Reshaping a nanobody against a DUF2007 domain

The target was a DUF2007 domain-containing protein from the Terrabacteria group.

Target sequence: MARPKTLVAAAEFDDRSQAEEAWALLNDAGIPANVETDPGPLGRRVVSRVFVHRRDLDEAQRVLTPYVTGLG

Starting nanobody, numbered sequentially along the chain: QVQLVESGGGLVQAGGSLRLSCAASERLSRNYVVGWFRQAPGKEREFVAAILIIFARTDYADSVKGRFTISRDNNKNTISLQMNSLKPEDTAVYYCAAARYVGGSRSPDDYDHWGQGTQVTVSS

Backbone model:
Amino acid sequence: MARPKTLVAAAEFDDRSQAEEAWALLNDAGIPANVETDPGPLGRRVVSRVFVHRRDLDEAQRVLTPYVTGLG
Amino acid sequence: QVQLVESGGGLVQAGGSLRLSCAASERLSRNYVVGWFRQAPGKEREFVAAILIIFARTDYADSVKGRFTISRDNNKNTISLQMNSLKPEDTAVYYCAAARYVGGSRSPDDYDHWGQGTQVTVSS
């Protein structure tokens, strides 16, 4: 299934729960977002991505910066 | 403890290309920033490029923009620096550095882990 061209990945996570936390932060900031988890090829790690509209990318990454710097 | 090892340095003629690699001893968490710095004899260590892994965001010194590309191999603990259109002024020891990102990427003080360095020599 093709993603709309106006949506871009704002962040990638190894853990879907982290992507969902990021999504919640973006929602709280009024930024629409979608979480998609790609199935990995055999022997590869699954990646969860948070997508936002291209126009929101810079703001989304600003909103997520404290969350990202708090990840241990 | 994260350990970093650079490879890919060498002697190349001006206008040529080299690809440096930085191998980490373990997979870096996506909240890491990885940078490349260089140091020529008699000069201070200077910023070359950085990648903030979680955002896939890259940053470059003005002197290398358009010529150098930092990238991460998604399936390896490796950060690469592709260096094209090399000039004699690019001659230096190149260092890979990494740290958990806390807001900065351009200063050596932003980084906790350093490789031993790899020599790049560009002859005219």
């Amino acid at each position: 299934m093709a993603r709309p061209k106006t949506l871009v990945a704002a962040a990638e996570f190894d853990d879907r729960s982290q992507a969902e936390e990021a999504w919640a932060l973006l929602n709280d900031a009024g930024i629409p977002a979608n979480v998609e988890t790609d199935p990995g090829p055999l022997g590869r790690r699954v990646v969860s991505r948070v997508f936002v509209h291209r126009r929101d990318l810079d703001e989304a990454q600003r909103v997520l910066t404290p969350y990202v710097t708090g990840l241990g | 403890q994260v350990q970093l090892v650079e490879s890919g340095g060498g002697l190349v003629q001006a206008g040529g290309s080299l690809r440096l690699s930085c191998a980490a001893s373990e997979r870096l968490s996506r909240n890491y920033v990885v940078g490349w710095f260089r140091q020529a004899p008699g000069k201070e260590r200077e910023f070359v490029a950085a990648i903030l892994i979680i955002f896939a965001r890259t940053d470059y010194a003005d002197s290398v923009k358009g010529r150098f590309t930092i990238s991460r191999d998604n399936n390896k603990n490796t950060i690469s620096l592709q260096m094209n259109s090399l000039k004699p002024e690019d001659t230096a020891v190149y260092y890979c550095a990494a740290a958990r990102y806390v807001g900065g990427s351009r200063s050596p003080d932003d980084y906790d882990h350093w490789g031993q360095g790899t020599q790049v020599t560009v002859s005219s």

Every structure here was computed, and every effect on binding was judged from those predictions rather than measured.

We began with R30F and F55S. The binder's Arg30, in CDR1, formed salt bridges with the target's Glu12 and Asp14, while Phe55, in CDR2, lay against target Ala11, Gln61, Leu64, Thr65 and Val68. With these mutations made, the binder was predicted to bind worse, and it could not be placed reliably. Losing the charge, the buried ring or both may have been responsible.

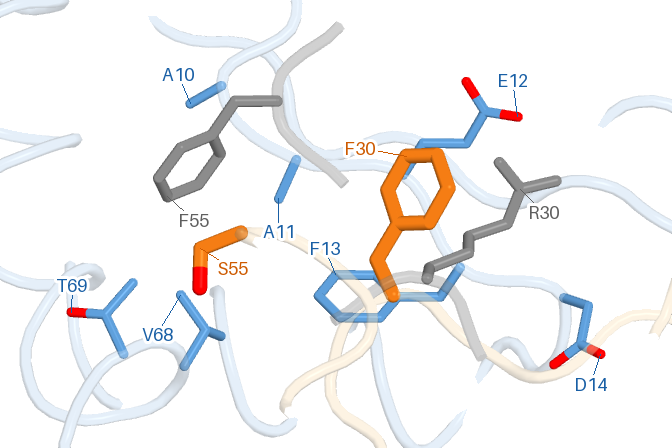
R30F and F55S near target Ala11, Glu12, Asp14 and Val68, with old side chains gray, new ones orange and target residues blue. Dashes in these pictures mark polar contacts in a single prediction; the text counts only contacts that most of the models share.

Next came Y101V in CDR3, where the tyrosine rested on the target's Thr69. According to the prediction, this made the binder worse at holding the target. The complex became uncertain, perhaps because valine was too short to cover that helix surface.

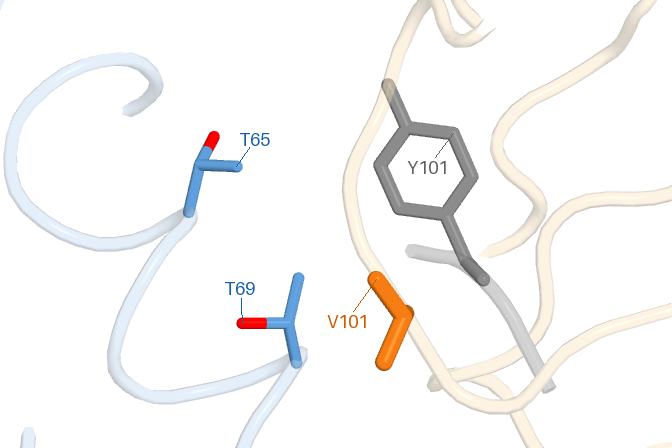
Y101V beside target Thr65 and Thr69.

R30S and I53P replaced the salt-bridging arginine and a CDR2 isoleucine that had no steady target contact. This variant's affinity probably sank below that of the starting design, still the current lead. No dependable pose emerged. Proline may have distorted the loop, though serine could also have been the cause.

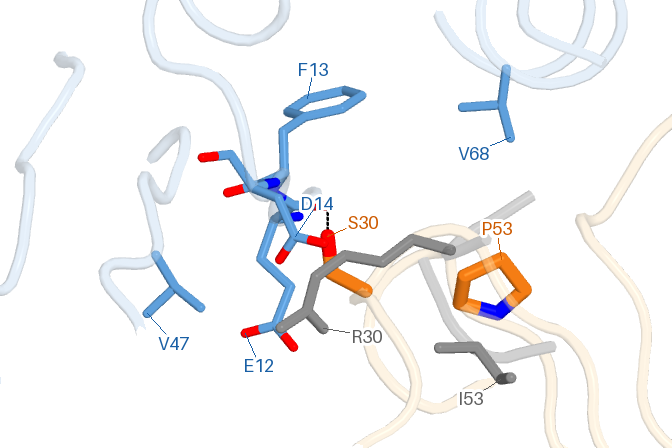
R30S and I53P near target Glu12, Phe13 and Asp14.

Y101F removed just the hydroxyl from the ring lying on target Thr69. With that change, the binder was expected to bind better, and it became the current lead. Phenylalanine kept the contact. Taken with the valine result, this suggested that the site favored an aromatic ring and had no use for the hydroxyl.

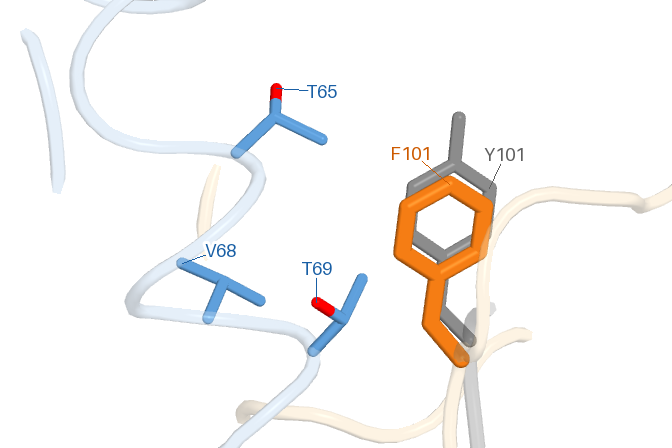
Y101F beside target Thr65, Val68 and Thr69.

We then had R30N with I54V. Arg30 paired with the target's acidic residues, and Ile54 touched target Phe13 and Val68 while its backbone hydrogen-bonded to that of Glu12. The prediction had this pair holding the target better, and both were carried forward. Asn30 now hydrogen-bonded to the backbone of target Glu12 and Asp14, and Val54 kept the isoleucine's contacts and added Ala11. Either may have improved the fit along the target's strand, but the salt bridges from position 30 were evidently dispensable.

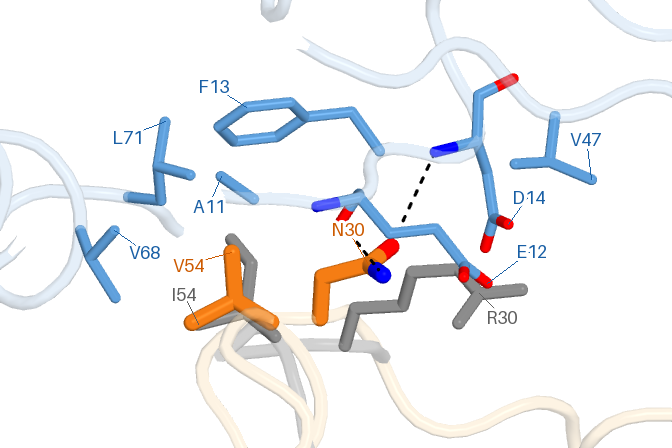
R30N and I54V near target Ala11, Glu12, Phe13, Asp14 and Val68.

N31L changed a CDR1 asparagine that touched target Val68 and Leu71 and hydrogen-bonded to the Leu71 backbone. Affinity probably fell below the current lead's. Leucine made no lasting contact, and the binder shifted, losing the bond from Asn30 to target Glu12 even as its Ser29 gained one to Asp14. Despite the greasy neighbors, a small polar amide seemed to fit better.

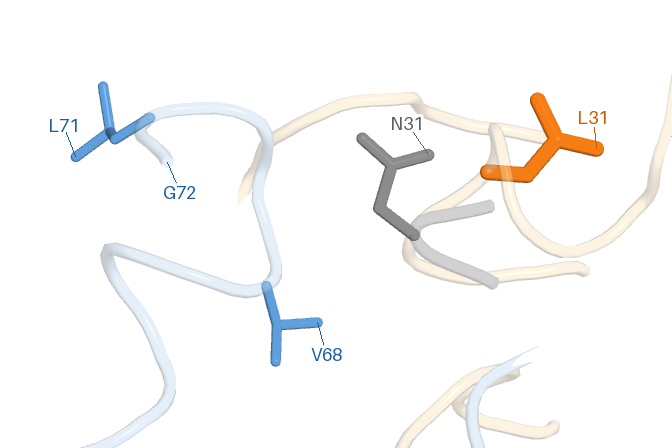
N31L beside target Val68, Leu71 and Gly72.

N31G removed that same side chain from target Val68 and Leu71, while S107D altered a CDR3 serine with no regular target contact. With both made, the binder was predicted to bind far worse, and its position was unresolved. Glycine may have loosened CDR1, but the added negative charge could have contributed.

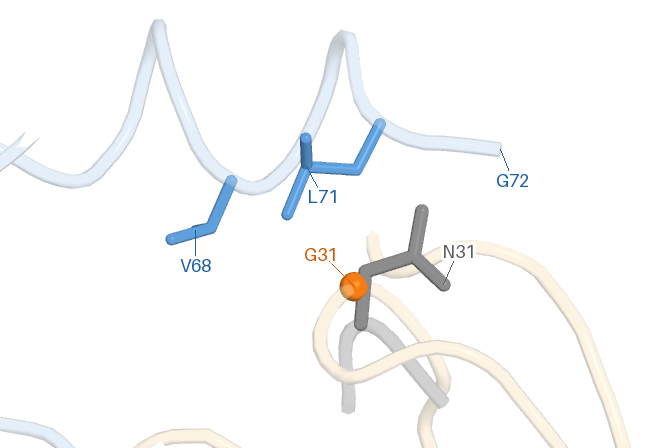
N31G beside target Val68, Leu71 and Gly72.

Then came R27Y and F55V. Arg27, in CDR1, formed a salt bridge with target Asp14, although it also sat against the like-charged Arg45, and Phe55 covered the patch around target Leu64 and Val68. According to the prediction, the pair left the binder much worse at holding on, with no trustworthy pose. Valine may have underfilled that patch, but the lost salt bridge was another candidate.

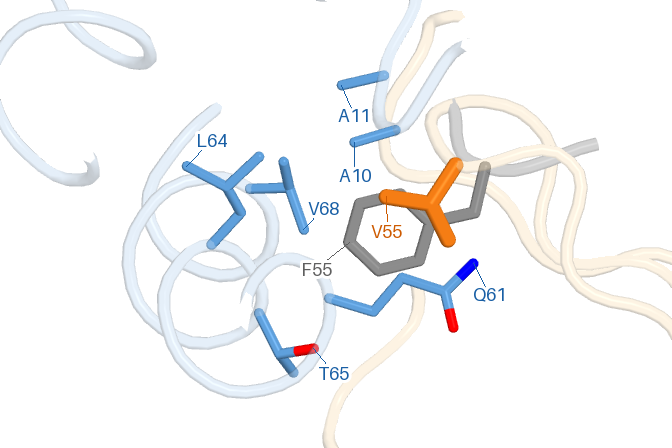
F55V near target Ala11, Gln61, Leu64, Thr65 and Val68.

R100T and V102K both lay in CDR3, where Arg100 hydrogen-bonded to the backbone of target Leu71 and Val102 grazed Thr69. This variant's affinity probably rose, and it took over as the current lead. Thr100 only brushed target Gly72, and Lys102 only brushed Thr69. These contacts did not explain the gain, and neither mutation could be credited alone.

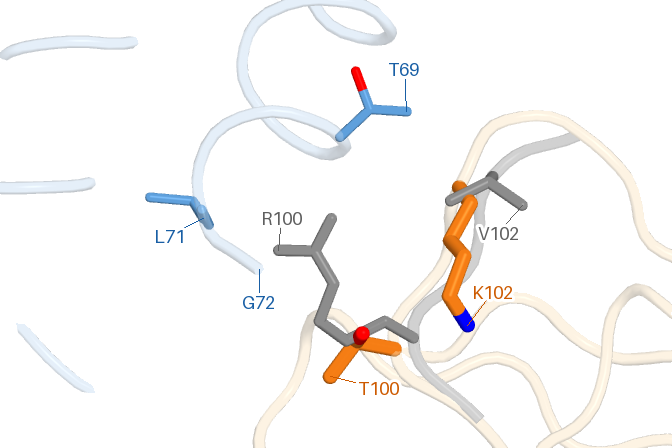
R100T and V102K near target Thr69, Leu71 and Gly72.

N31L was tried on this new background, where Asn31 simply leaned on target Leu71. With leucine there, the binder was expected to bind far worse. The contact disappeared and the pose moved, so that Arg27 traded target Asp14 for Asp15 and Asn30 let go of Glu12. The asparagine apparently helped position the whole loop.

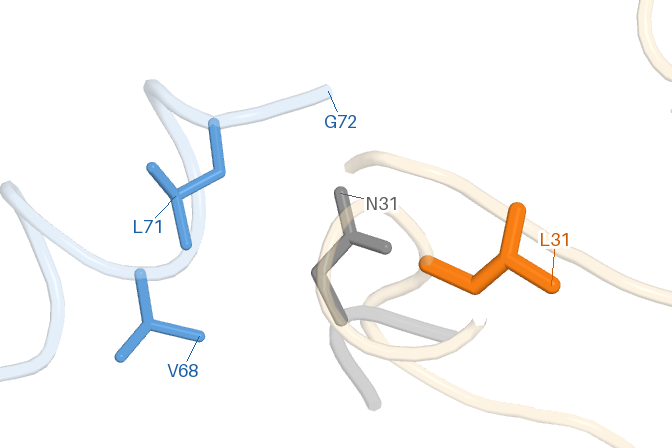
N31L beside target Val68, Leu71 and Gly72.

Another variant combined N31L, at the contact with target Leu71, and S105T, at a CDR3 serine with no steady partner on the target. The prediction made it much worse at holding the target, and gave no convincing placement. Leucine alone could plausibly account for that, leaving the threonine's effect unknown.

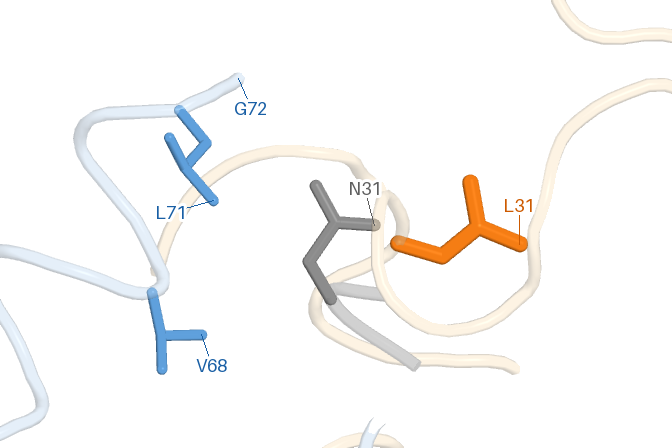
N31L near target Val68, Leu71 and Gly72.

V54I and R57H took us to CDR2. Val54 sat against target Ala11, Phe13 and Val68, while Arg57 formed a salt bridge with Asp58 and a hydrogen bond with Gln61. Affinity probably dropped far below the current lead's, and the binding mode was uncertain. Earlier leads had tolerated isoleucine, so suspicion fell on histidine, which is shorter than arginine and mostly uncharged.

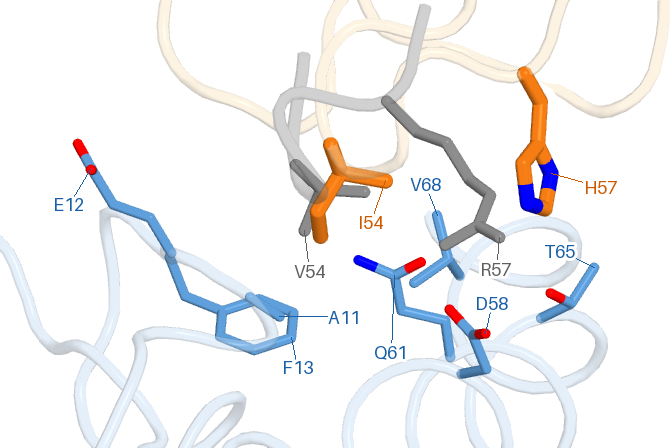
V54I and R57H near target Ala11, Phe13, Asp58, Gln61 and Val68.

N31L was next paired with S107D, changing the asparagine on target Leu71 and a serine without a stable contact. With these made, predicted binding was far worse. Neither new residue engaged the target steadily, and the binder slid much as it had with N31L alone on this lead, which pointed to the leucine.

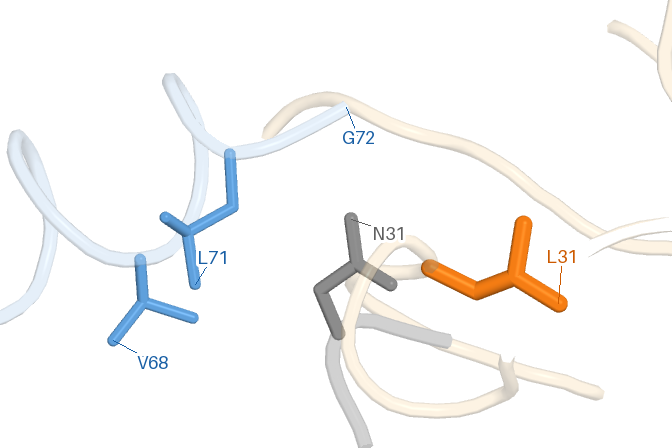
N31L beside target Val68, Leu71 and Gly72.

L28I with N31L put both mutations in CDR1, where Leu28 had no consistent target contact and Asn31 touched target Leu71. According to the prediction, the binder's hold became much weaker. Both new side chains stayed off the target, and a shift cost Asn30 its bond to target Glu12 and Phe55 its contact with Ala11. New contacts from the binder's Ser29 and Tyr32 apparently did not compensate.

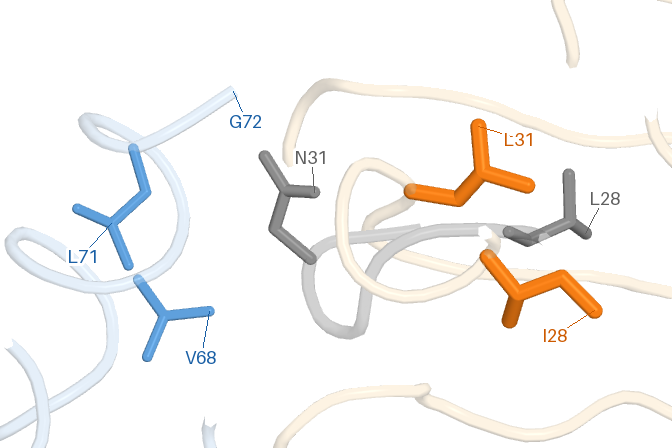
L28I and N31L near target Val68, Leu71 and Gly72.

N31L and L52I changed the residue on target Leu71 and a CDR2 leucine that did not regularly reach the target. Affinity probably sank well below the current lead's. No reliable complex was found, and the known cost of Leu31 obscured any effect of Ile52.

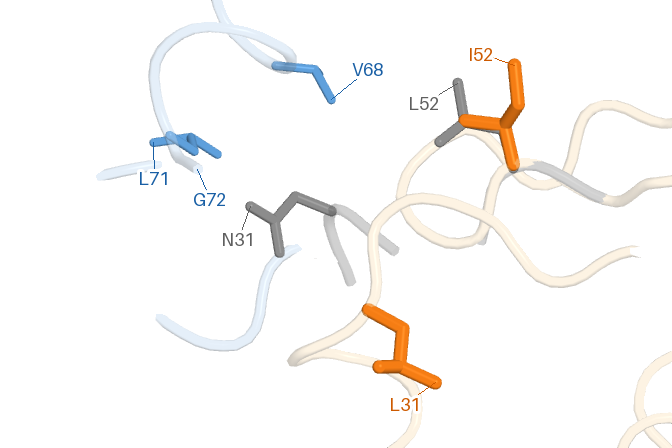
N31L and L52I laid onto the earlier design's pose, near target Val68, Leu71 and Gly72.

R57P and G103A replaced the arginine bonded to target Asp58 and Gln61 and a CDR3 glycine that skimmed Thr69. With both in place, the binder was expected to bind far worse, and its pose was undetermined. Proline cannot supply arginine's charge or hydrogen bonds, a likely cost, though either mutation could also have strained its loop.

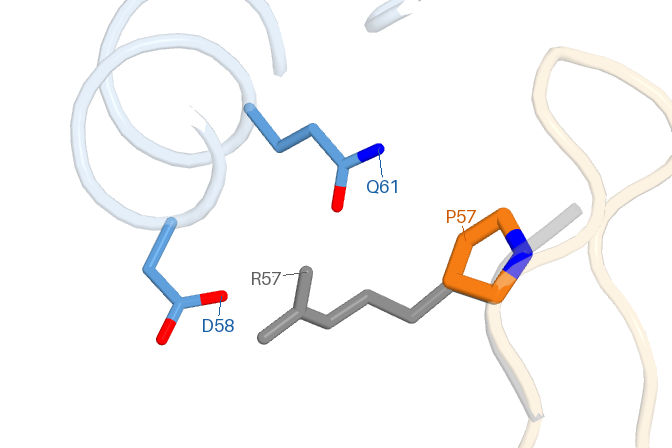
R57P laid onto the earlier design's pose, beside target Asp58 and Gln61.

T100N altered the CDR3 threonine that just reached target Gly72. The prediction showed a weaker hold, so threonine stayed. Asn100 settled against Gly72, and the binder's Asn30 gained contact with target Phe13, so the contacts offered no explanation for the loss.

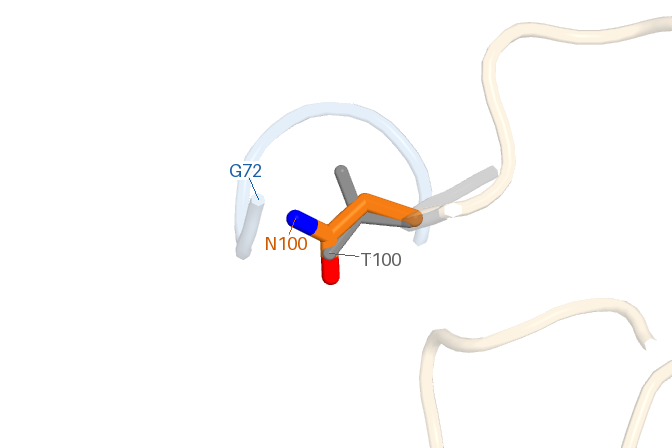
T100N beside target Gly72.

The best design overall therefore carried R30N, I54V, R100T, Y101F and V102K. It was predicted to bind far better than the starting nanobody, with moderate confidence in the modelled interface.

Its sequence was: QVQLVESGGGLVQAGGSLRLSCAASERLSNNYVVGWFRQAPGKEREFVAAILIVFARTDYADSVKGRFTISRDNNKNTISLQMNSLKPEDTAVYYCAAATFKGGSRSPDDYDHWGQGTQVTVSS

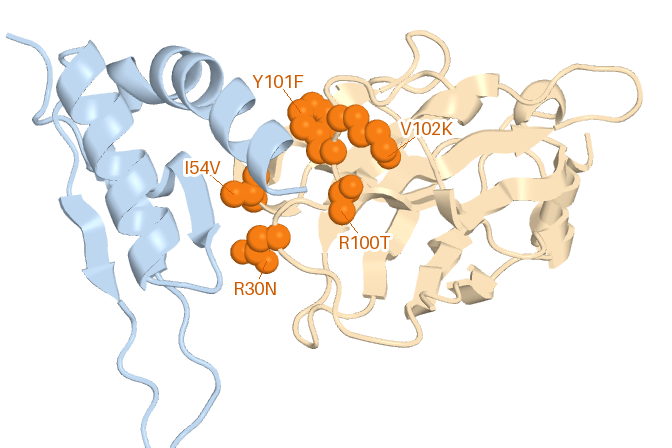
The whole final complex, with the target pale blue, the binder pale orange and side chains that differ from the start as orange spheres.

So what does this target want? The predictions favored hydrophobic CDR2 side chains where its strand meets its helix: a compact Val54 on target Ala11, Phe13 and Val68, with a backbone bond to Glu12, and an aromatic Phe55 across Ala11 and the helix from Gln61 to Val68. On either side, they favored long, positive side chains, with Arg27 reaching target Asp14 and Arg57 reaching Asp58 and Gln61. Positions 27, 55 and 57 were only changed alongside others, so their individual importance remains an inference.

In CDR1, the predictions favored small amides, with Asn30 on the backbone of target Glu12 and Asn31 against Leu71. In CDR3, they favored a phenylalanine ring at 101 on target Thr69, and the Thr100 and Lys102 pair at the rim. They argued most clearly against leucine at 31, valine at 101 and asparagine at 100, and more tentatively against shrinking Phe55, replacing Arg27 or Arg57, or putting proline into CDR2.